The starting design is a 94-residue helical minibinder, and its target is an eL8/eL30/eS12/Gadd45 domain-containing ribosomal protein from Bacillota.

Target sequence: MQKLLNMLGLCARAGRLTTGEKACLDKIRSGGAYVALLDGASAKNAVKSITDACTYHEVPLIRTPEYALGDAIGKPGRMACVVTDEGFAKSIIKIYQSI

Starting design: SQSWAEILEEFRRRARRLAGRYGPGSEAVYDAVRRLMRRRGFSDEDIEEFIRDFREFIERVRPDSERAILLLLIYVAFELGVEAARELAEILER

The binder lies against a target helix running through Lys44, Lys48, Thr51, Asp52, Cys54, Thr55 and Tyr56. It also covers the loop that follows (Glu58, Val59, Pro60) and Leu61 in the next strand. Binder helices 3 and 4 face the target helix, while helix 1 meets the loop. All structures and binding effects here are computed, not measured, and may be mistaken.

Each variant is compared with the baseline, the best design up to that point. Mutations are always in the binder.

## Variant 1: Phe78Tyr

Problem: Phe78, in binder helix 4, rests against the target's Cys54, Thr55, Pro60 and Leu61. What does adding a hydroxyl with Phe78Tyr do?

Solution: Predicted binding is weaker, so the baseline stays. Tyrosine keeps those neighbors and adds a hydrogen bond to the backbone of target Val59, but the binder's Trp4 no longer lies against target Glu58. The longer side chain may crowd this spot, costing more than the new bond returns.

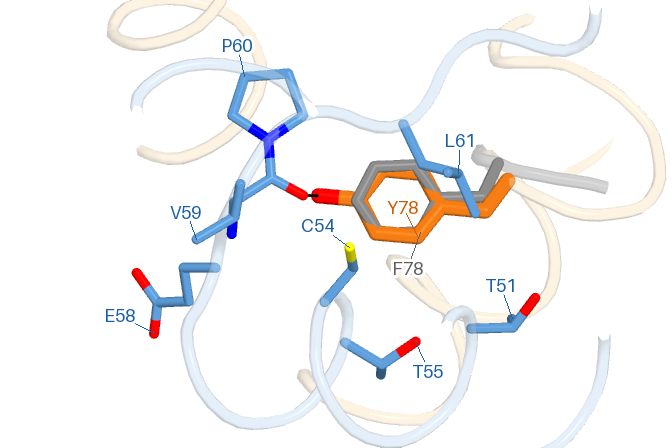
Phe78Tyr near target Cys54, Thr55, Val59, Pro60 and Leu61, with the old side chain in gray, the new one in orange and target residues in blue. Throughout, dashed lines are the polar contacts of just the one model drawn; a bond that most other predictions lack is treated as absent in the text.

## Variant 2: Phe57Tyr and Ile74Asn

Problem: Phe57, in binder helix 3, covers the target's Asp52, Thr55 and Tyr56. Ile74, in helix 4, touches target Thr55 and Glu58. How do the more polar Phe57Tyr and Ile74Asn fare together?

Solution: Computed binding goes down sharply, and the pair is dropped. No reliable bound arrangement emerges. Burying polar groups in place of hydrocarbon could be the cost, but this variant cannot assign it to either mutation.

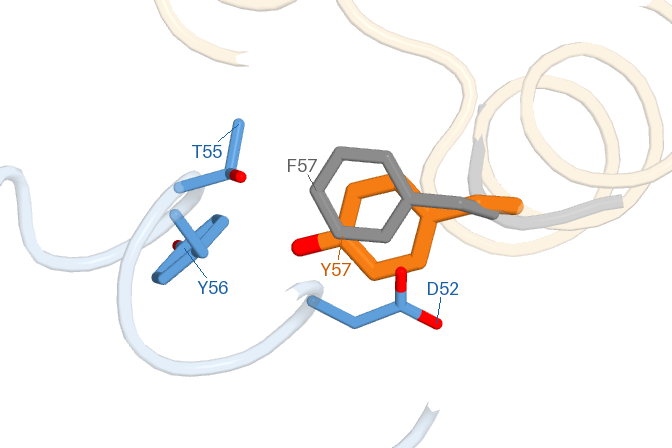
Phe57Tyr laid onto the baseline's pose, beside target Asp52, Thr55 and Tyr56.

## Variant 3: Phe57Val

Problem: Phe57Val stays nonpolar but trades the ring for a short, branched side chain. How does that suit the patch formed by target Asp52, Thr55 and Tyr56?

Solution: Predicted binding is much weaker, and the complex cannot be modelled with confidence. Valine probably lacks the reach and flat face to cover this patch. Phe57 stays.

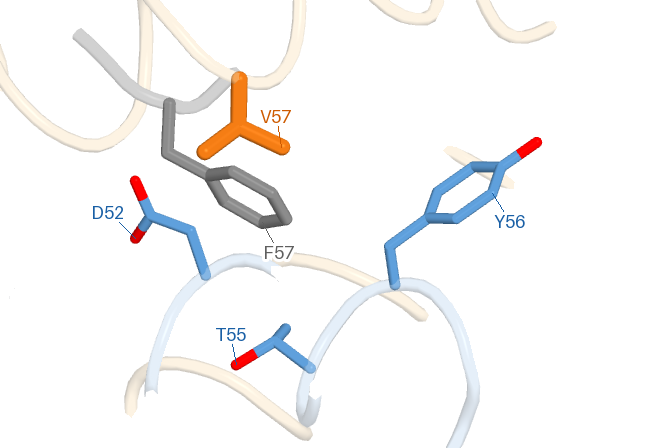
Phe57Val with target Asp52, Thr55 and Tyr56.

## Variant 4: Phe57Ala

Problem: Alanine is small and favors helices. What happens when Phe57Ala replaces the ring against target Asp52, Thr55 and Tyr56?

Solution: The mutation is predicted to impair binding severely and is set aside. The binder's placement is again uncertain. A methyl group likely leaves a gap that helix stability cannot make up for.

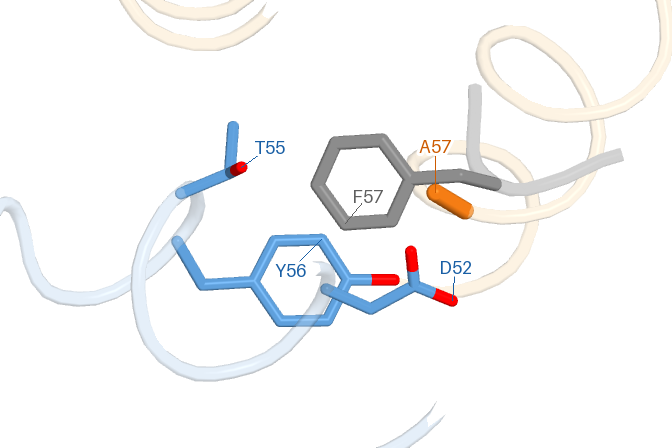
Phe57Ala with target Asp52, Thr55 and Tyr56.

## Variant 5: Arg12Tyr

Problem: Arg12, in binder helix 1, forms a salt bridge with target Glu58. What is the effect of Arg12Tyr, which is neutral but can still donate a hydrogen bond?

Solution: Computed binding falls steeply, with no dependable model of the complex. Losing a positive charge beside the glutamate is a plausible cause, though a rigid ring may also fit badly. The baseline keeps Arg12.

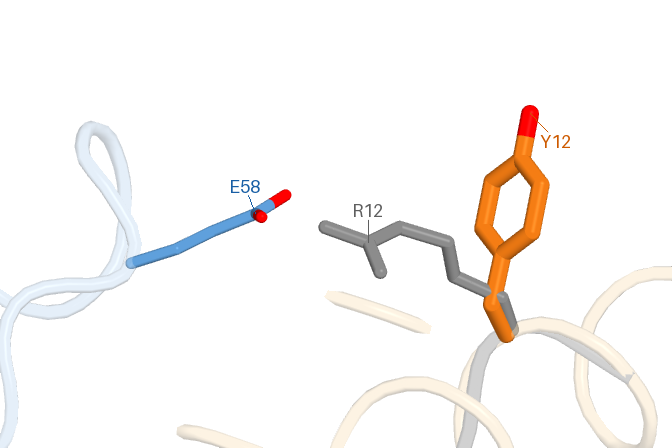
Arg12Tyr laid onto the baseline's pose, near target Glu58.

## Variant 6: Phe78Gln

Problem: Phe78Gln puts a flexible amide where the ring meets target Cys54, Thr55, Pro60 and Leu61. Which does this site prefer?

Solution: Predicted binding is stronger with glutamine, and this becomes the baseline. Gln78 still touches Cys54 and Leu61, gives up Pro60, and hydrogen-bonds to Thr55 and the Val59 backbone. The binder's Trp4 also gains contact with Val59. Tyrosine reached that backbone too, so the advantage probably lies in making the bond with less bulk.

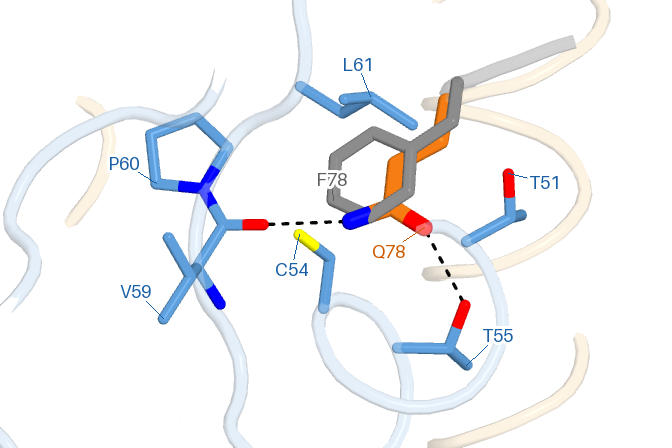
Phe78Gln among target Cys54, Thr55, Val59, Pro60 and Leu61.

## Variant 7: Gln2Met

Problem: Gln2, in the loop at the binder's N-terminus, hydrogen-bonds through its backbone to target Gln97. Does Gln2Met make a difference?

Solution: Computed binding is essentially unchanged, and the mutation is not kept. Methionine makes the same bond, as one might expect when a contact uses the main chain.

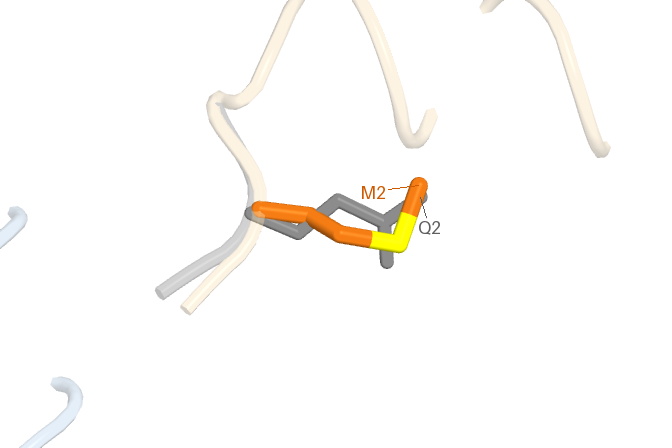
Gln2Met, with no target residue close enough to be drawn.

## Variant 8: Ile74Thr

Problem: Binder Ile74 touches target Thr55 and Glu58. Ile74Thr keeps the branched shape but is shorter and carries a hydroxyl. How does the interface respond?

Solution: Predicted binding is far weaker, so Ile74 stays. Threonine reaches Thr55 but not Glu58. The binder's Trp4 also stops resting against Glu58 and Val59, and its Gln78 loses target Leu61. Isoleucine's nonpolar bulk seems to help seat the whole loop.

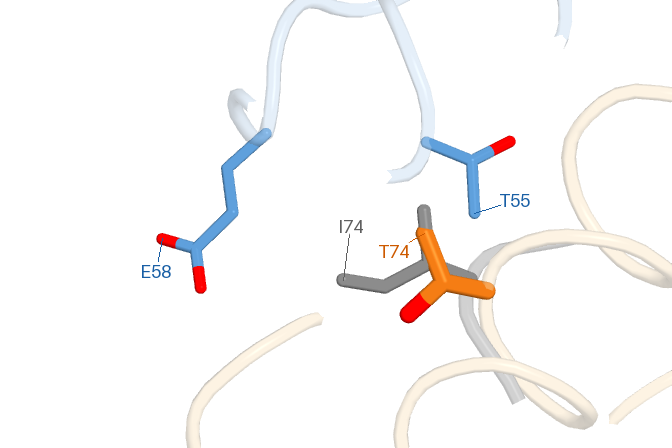
Ile74Thr with target Thr55 and Glu58.

## Variant 9: Leu8His

Problem: Leu8, in binder helix 1, lies against target Glu58. What comes of placing a polar ring there with Leu8His?

Solution: Computed binding drops a long way, and the model finds no convincing way to seat the binder. Leucine may suit the hydrocarbon stem of the glutamate, while histidine is flatter, costlier to bury and often uncharged. The mutation is discarded.

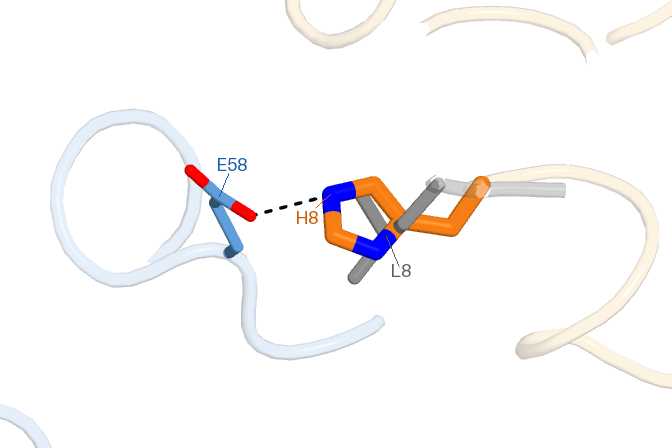
Leu8His with target Glu58.

## Variant 10: Ala68Val

Problem: Ala68, in binder helix 4, has no lasting contact with the target. Does Ala68Val matter?

Solution: It is predicted to impair binding and is left behind. Valine makes no consistent target contact either, so the interface offers no explanation. Its lower helix propensity, or crowding within the binder, might be responsible.

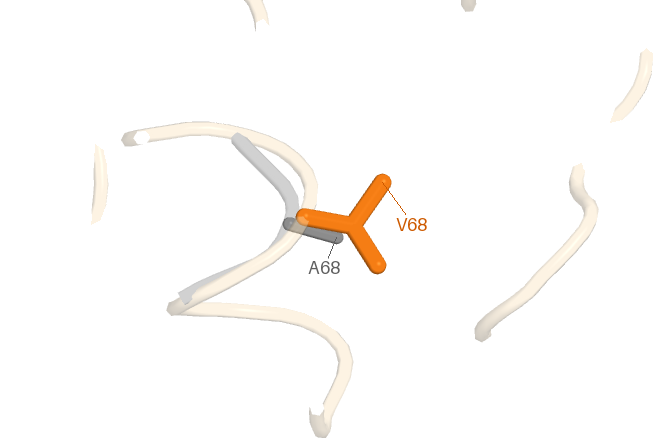
Ala68Val, with no target residue near enough to be drawn.

## Variant 11: Leu71Tyr and Glu79Met

Problem: In helix 4 of the baseline, Leu71 touches target Thr55 and Glu79 touches target Thr51. What do Leu71Tyr and Glu79Met do in combination?

Solution: Computed binding goes up, and both enter the baseline. Tyr71 spans Thr55 and Tyr56, while Met79 stays against Thr51. Elsewhere, the binder's Asp53 settles against target Lys48, and its Arg67 loses a hydrogen bond to the Tyr56 backbone. Broader aromatic coverage could help, as could an uncharged neighbor for Thr51, but the two effects cannot be separated.

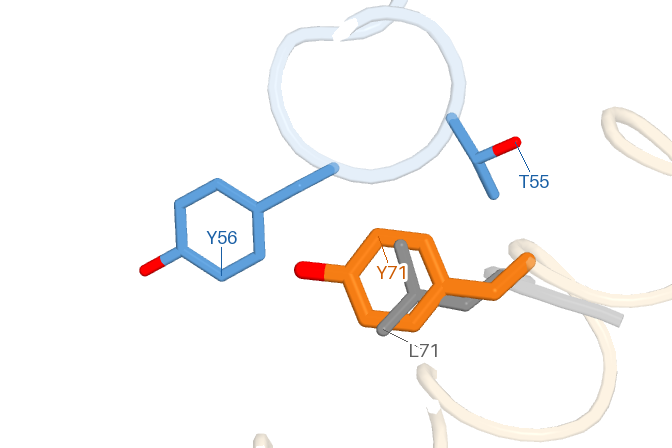
Leu71Tyr with target Thr55 and Tyr56.

## Variant 12: Gln78His

Problem: Binder Gln78 touches target Cys54 and Leu61 and hydrogen-bonds to Thr55 and the Val59 backbone. How does Gln78His compare?

Solution: Predicted binding is about the same, so glutamine remains. Histidine keeps Cys54, Leu61 and the Val59 bond. The Thr55 bond disappears, as does the side-by-side contact of binder Asp53 with target Lys48, which suggests that neither is essential.

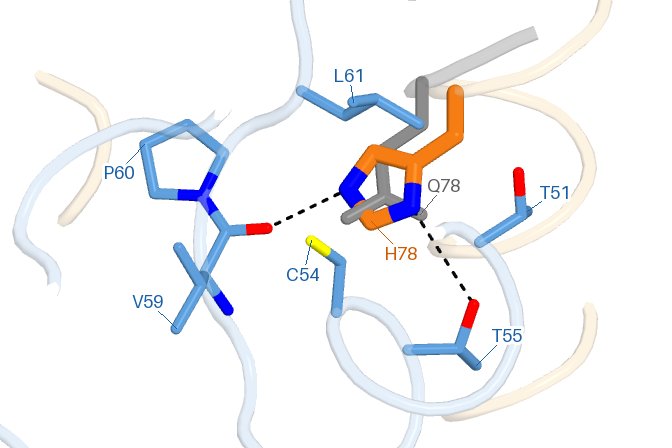
Gln78His among target Cys54, Thr55, Val59, Pro60 and Leu61.

## Variant 13: Leu8Phe and Ile74Val

Problem: Binder Leu8 and Ile74 both touch target Glu58, and Ile74 also meets Thr55. What follows when Leu8Phe enlarges one and Ile74Val shrinks the other?

Solution: The pair is predicted to impair binding heavily and is not adopted. Phe8 still touches Glu58, but Val74 reaches only Thr55. The binder's Trp4 loses its hydrogen bond to the Glu58 backbone and its hold on Glu58 and Val59. The resemblance to Ile74Thr hints that position 74 is too short, though Phe8 could equally be displacing Trp4.

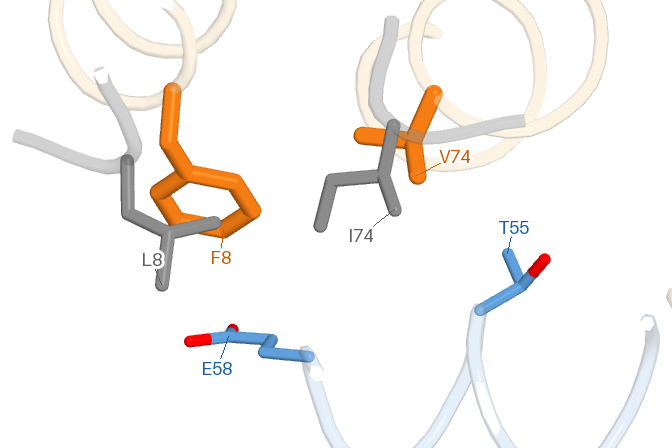
Leu8Phe and Ile74Val with target Thr55 and Glu58.

## Variant 14: Phe57Tyr

Problem: Binder Phe57 still covers target Asp52, Thr55 and Tyr56. What does Phe57Tyr do alone, on the present baseline?

Solution: Computed binding goes down by a wide margin, and no trustworthy complex is predicted. The added hydroxyl may clash or be buried without a partner. Since smaller residues also did poorly in the predictions, the site appears closely matched to phenylalanine, which stays.

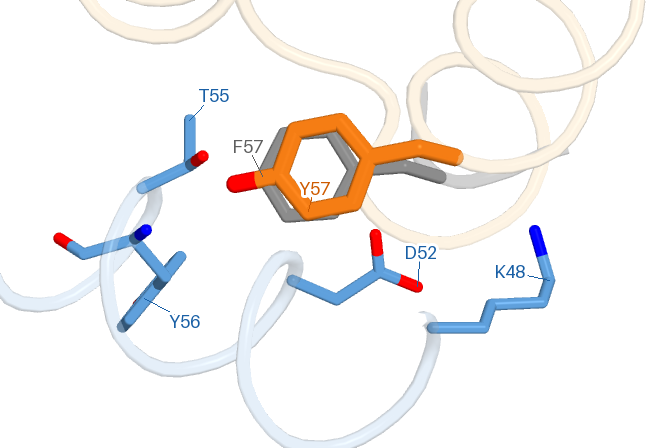
Phe57Tyr with target Lys48, Asp52, Thr55 and Tyr56.

## Variant 15: Gln78Asn

Problem: Binder Gln78 sits against target Cys54 and Leu61, bonding to Thr55 and the Val59 backbone. What happens when Gln78Asn shortens it by one carbon?

Solution: The mutation is predicted to improve binding and joins the baseline. Asn78 hydrogen-bonds to the backbones of Val59 and Leu61 and nestles against Pro60 and Leu61. It leaves Cys54 and Thr55, and the binder's Ile74 also loses Thr55. The shorter amide probably lines up better with the target's main chain, with less flexibility to give up.

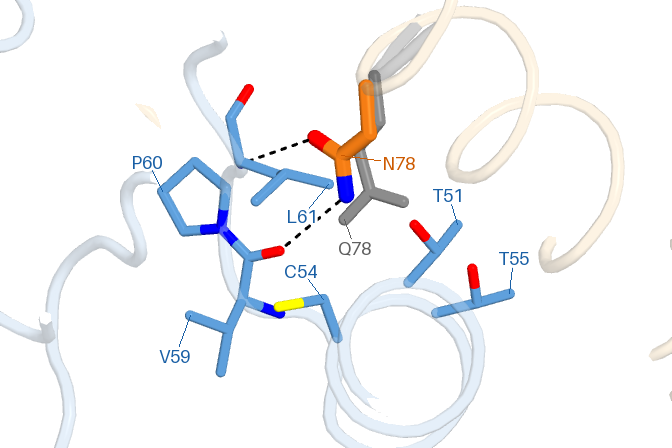
Gln78Asn among target Cys54, Thr55, Val59, Pro60 and Leu61.

## Variant 16: Trp4Arg

Problem: Trp4, in binder helix 1, lies along target Glu58, Val59 and Pro60 and hydrogen-bonds to the Glu58 backbone. How does Trp4Arg, bringing a positive charge near that glutamate, fare?

Solution: Predicted binding is weaker, and Trp4 is retained. Arginine touches only Pro60 and forms no salt bridge with Glu58. A flexible chain seems a poor substitute for an indole that supplies both a broad face and a well-placed hydrogen bond donor.

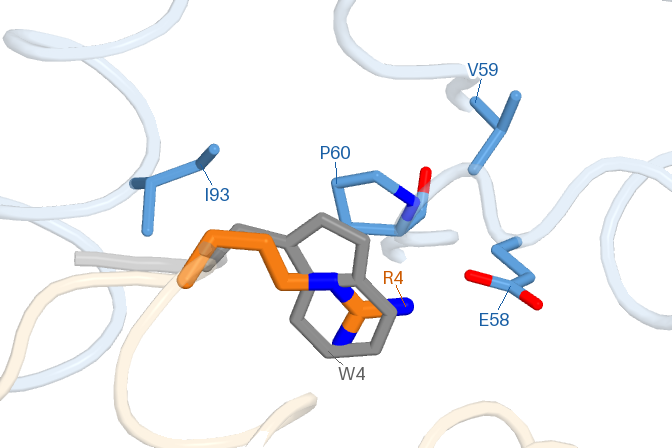
Trp4Arg with target Glu58, Val59, Pro60 and Ile93.

## What the target wants

The best design is variant 15, carrying Leu71Tyr, Phe78Asn and Glu79Met. Its predicted binding is much stronger than the starting design's, and its interface is modelled with confidence.

Final design: SQSWAEILEEFRRRARRLAGRYGPGSEAVYDAVRRLMRRRGFSDEDIEEFIRDFREFIERVRPDSERAILYLLIYVANMLGVEAARELAEILER

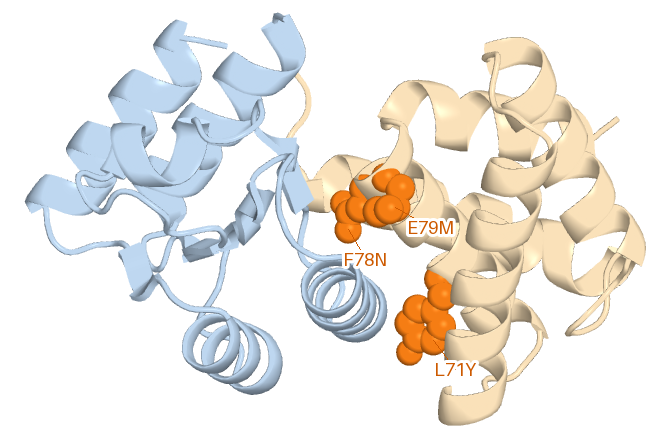
The final complex, with the target in pale blue, the binder in pale orange and side chains that differ from the start as orange spheres.

Along the target helix, the predictions favor aromatic and nonpolar cover. Binder position 57 calls for phenylalanine over Asp52, Thr55 and Tyr56. Tyr71 and Met79 are favored as a pair, with tyrosine against Thr55 and Tyr56 and methionine against Thr51.

Around target Glu58, they favor keeping the binder's Trp4, Leu8 and Ile74 for close contact and Arg12 for a salt bridge. At the backbone of target Val59 and Leu61, they favor a compact polar side chain at binder position 78: asparagine first, then glutamine or histidine, with phenylalanine and especially tyrosine behind.

Binder position 2 tolerates methionine as well as glutamine. The predictions advise against shrinking Phe57 or adding a hydroxyl to it, making Leu8 or Ile74 polar, replacing Arg12 with tyrosine or Trp4 with arginine, and putting valine at position 68, even though it makes no steady contact with the target.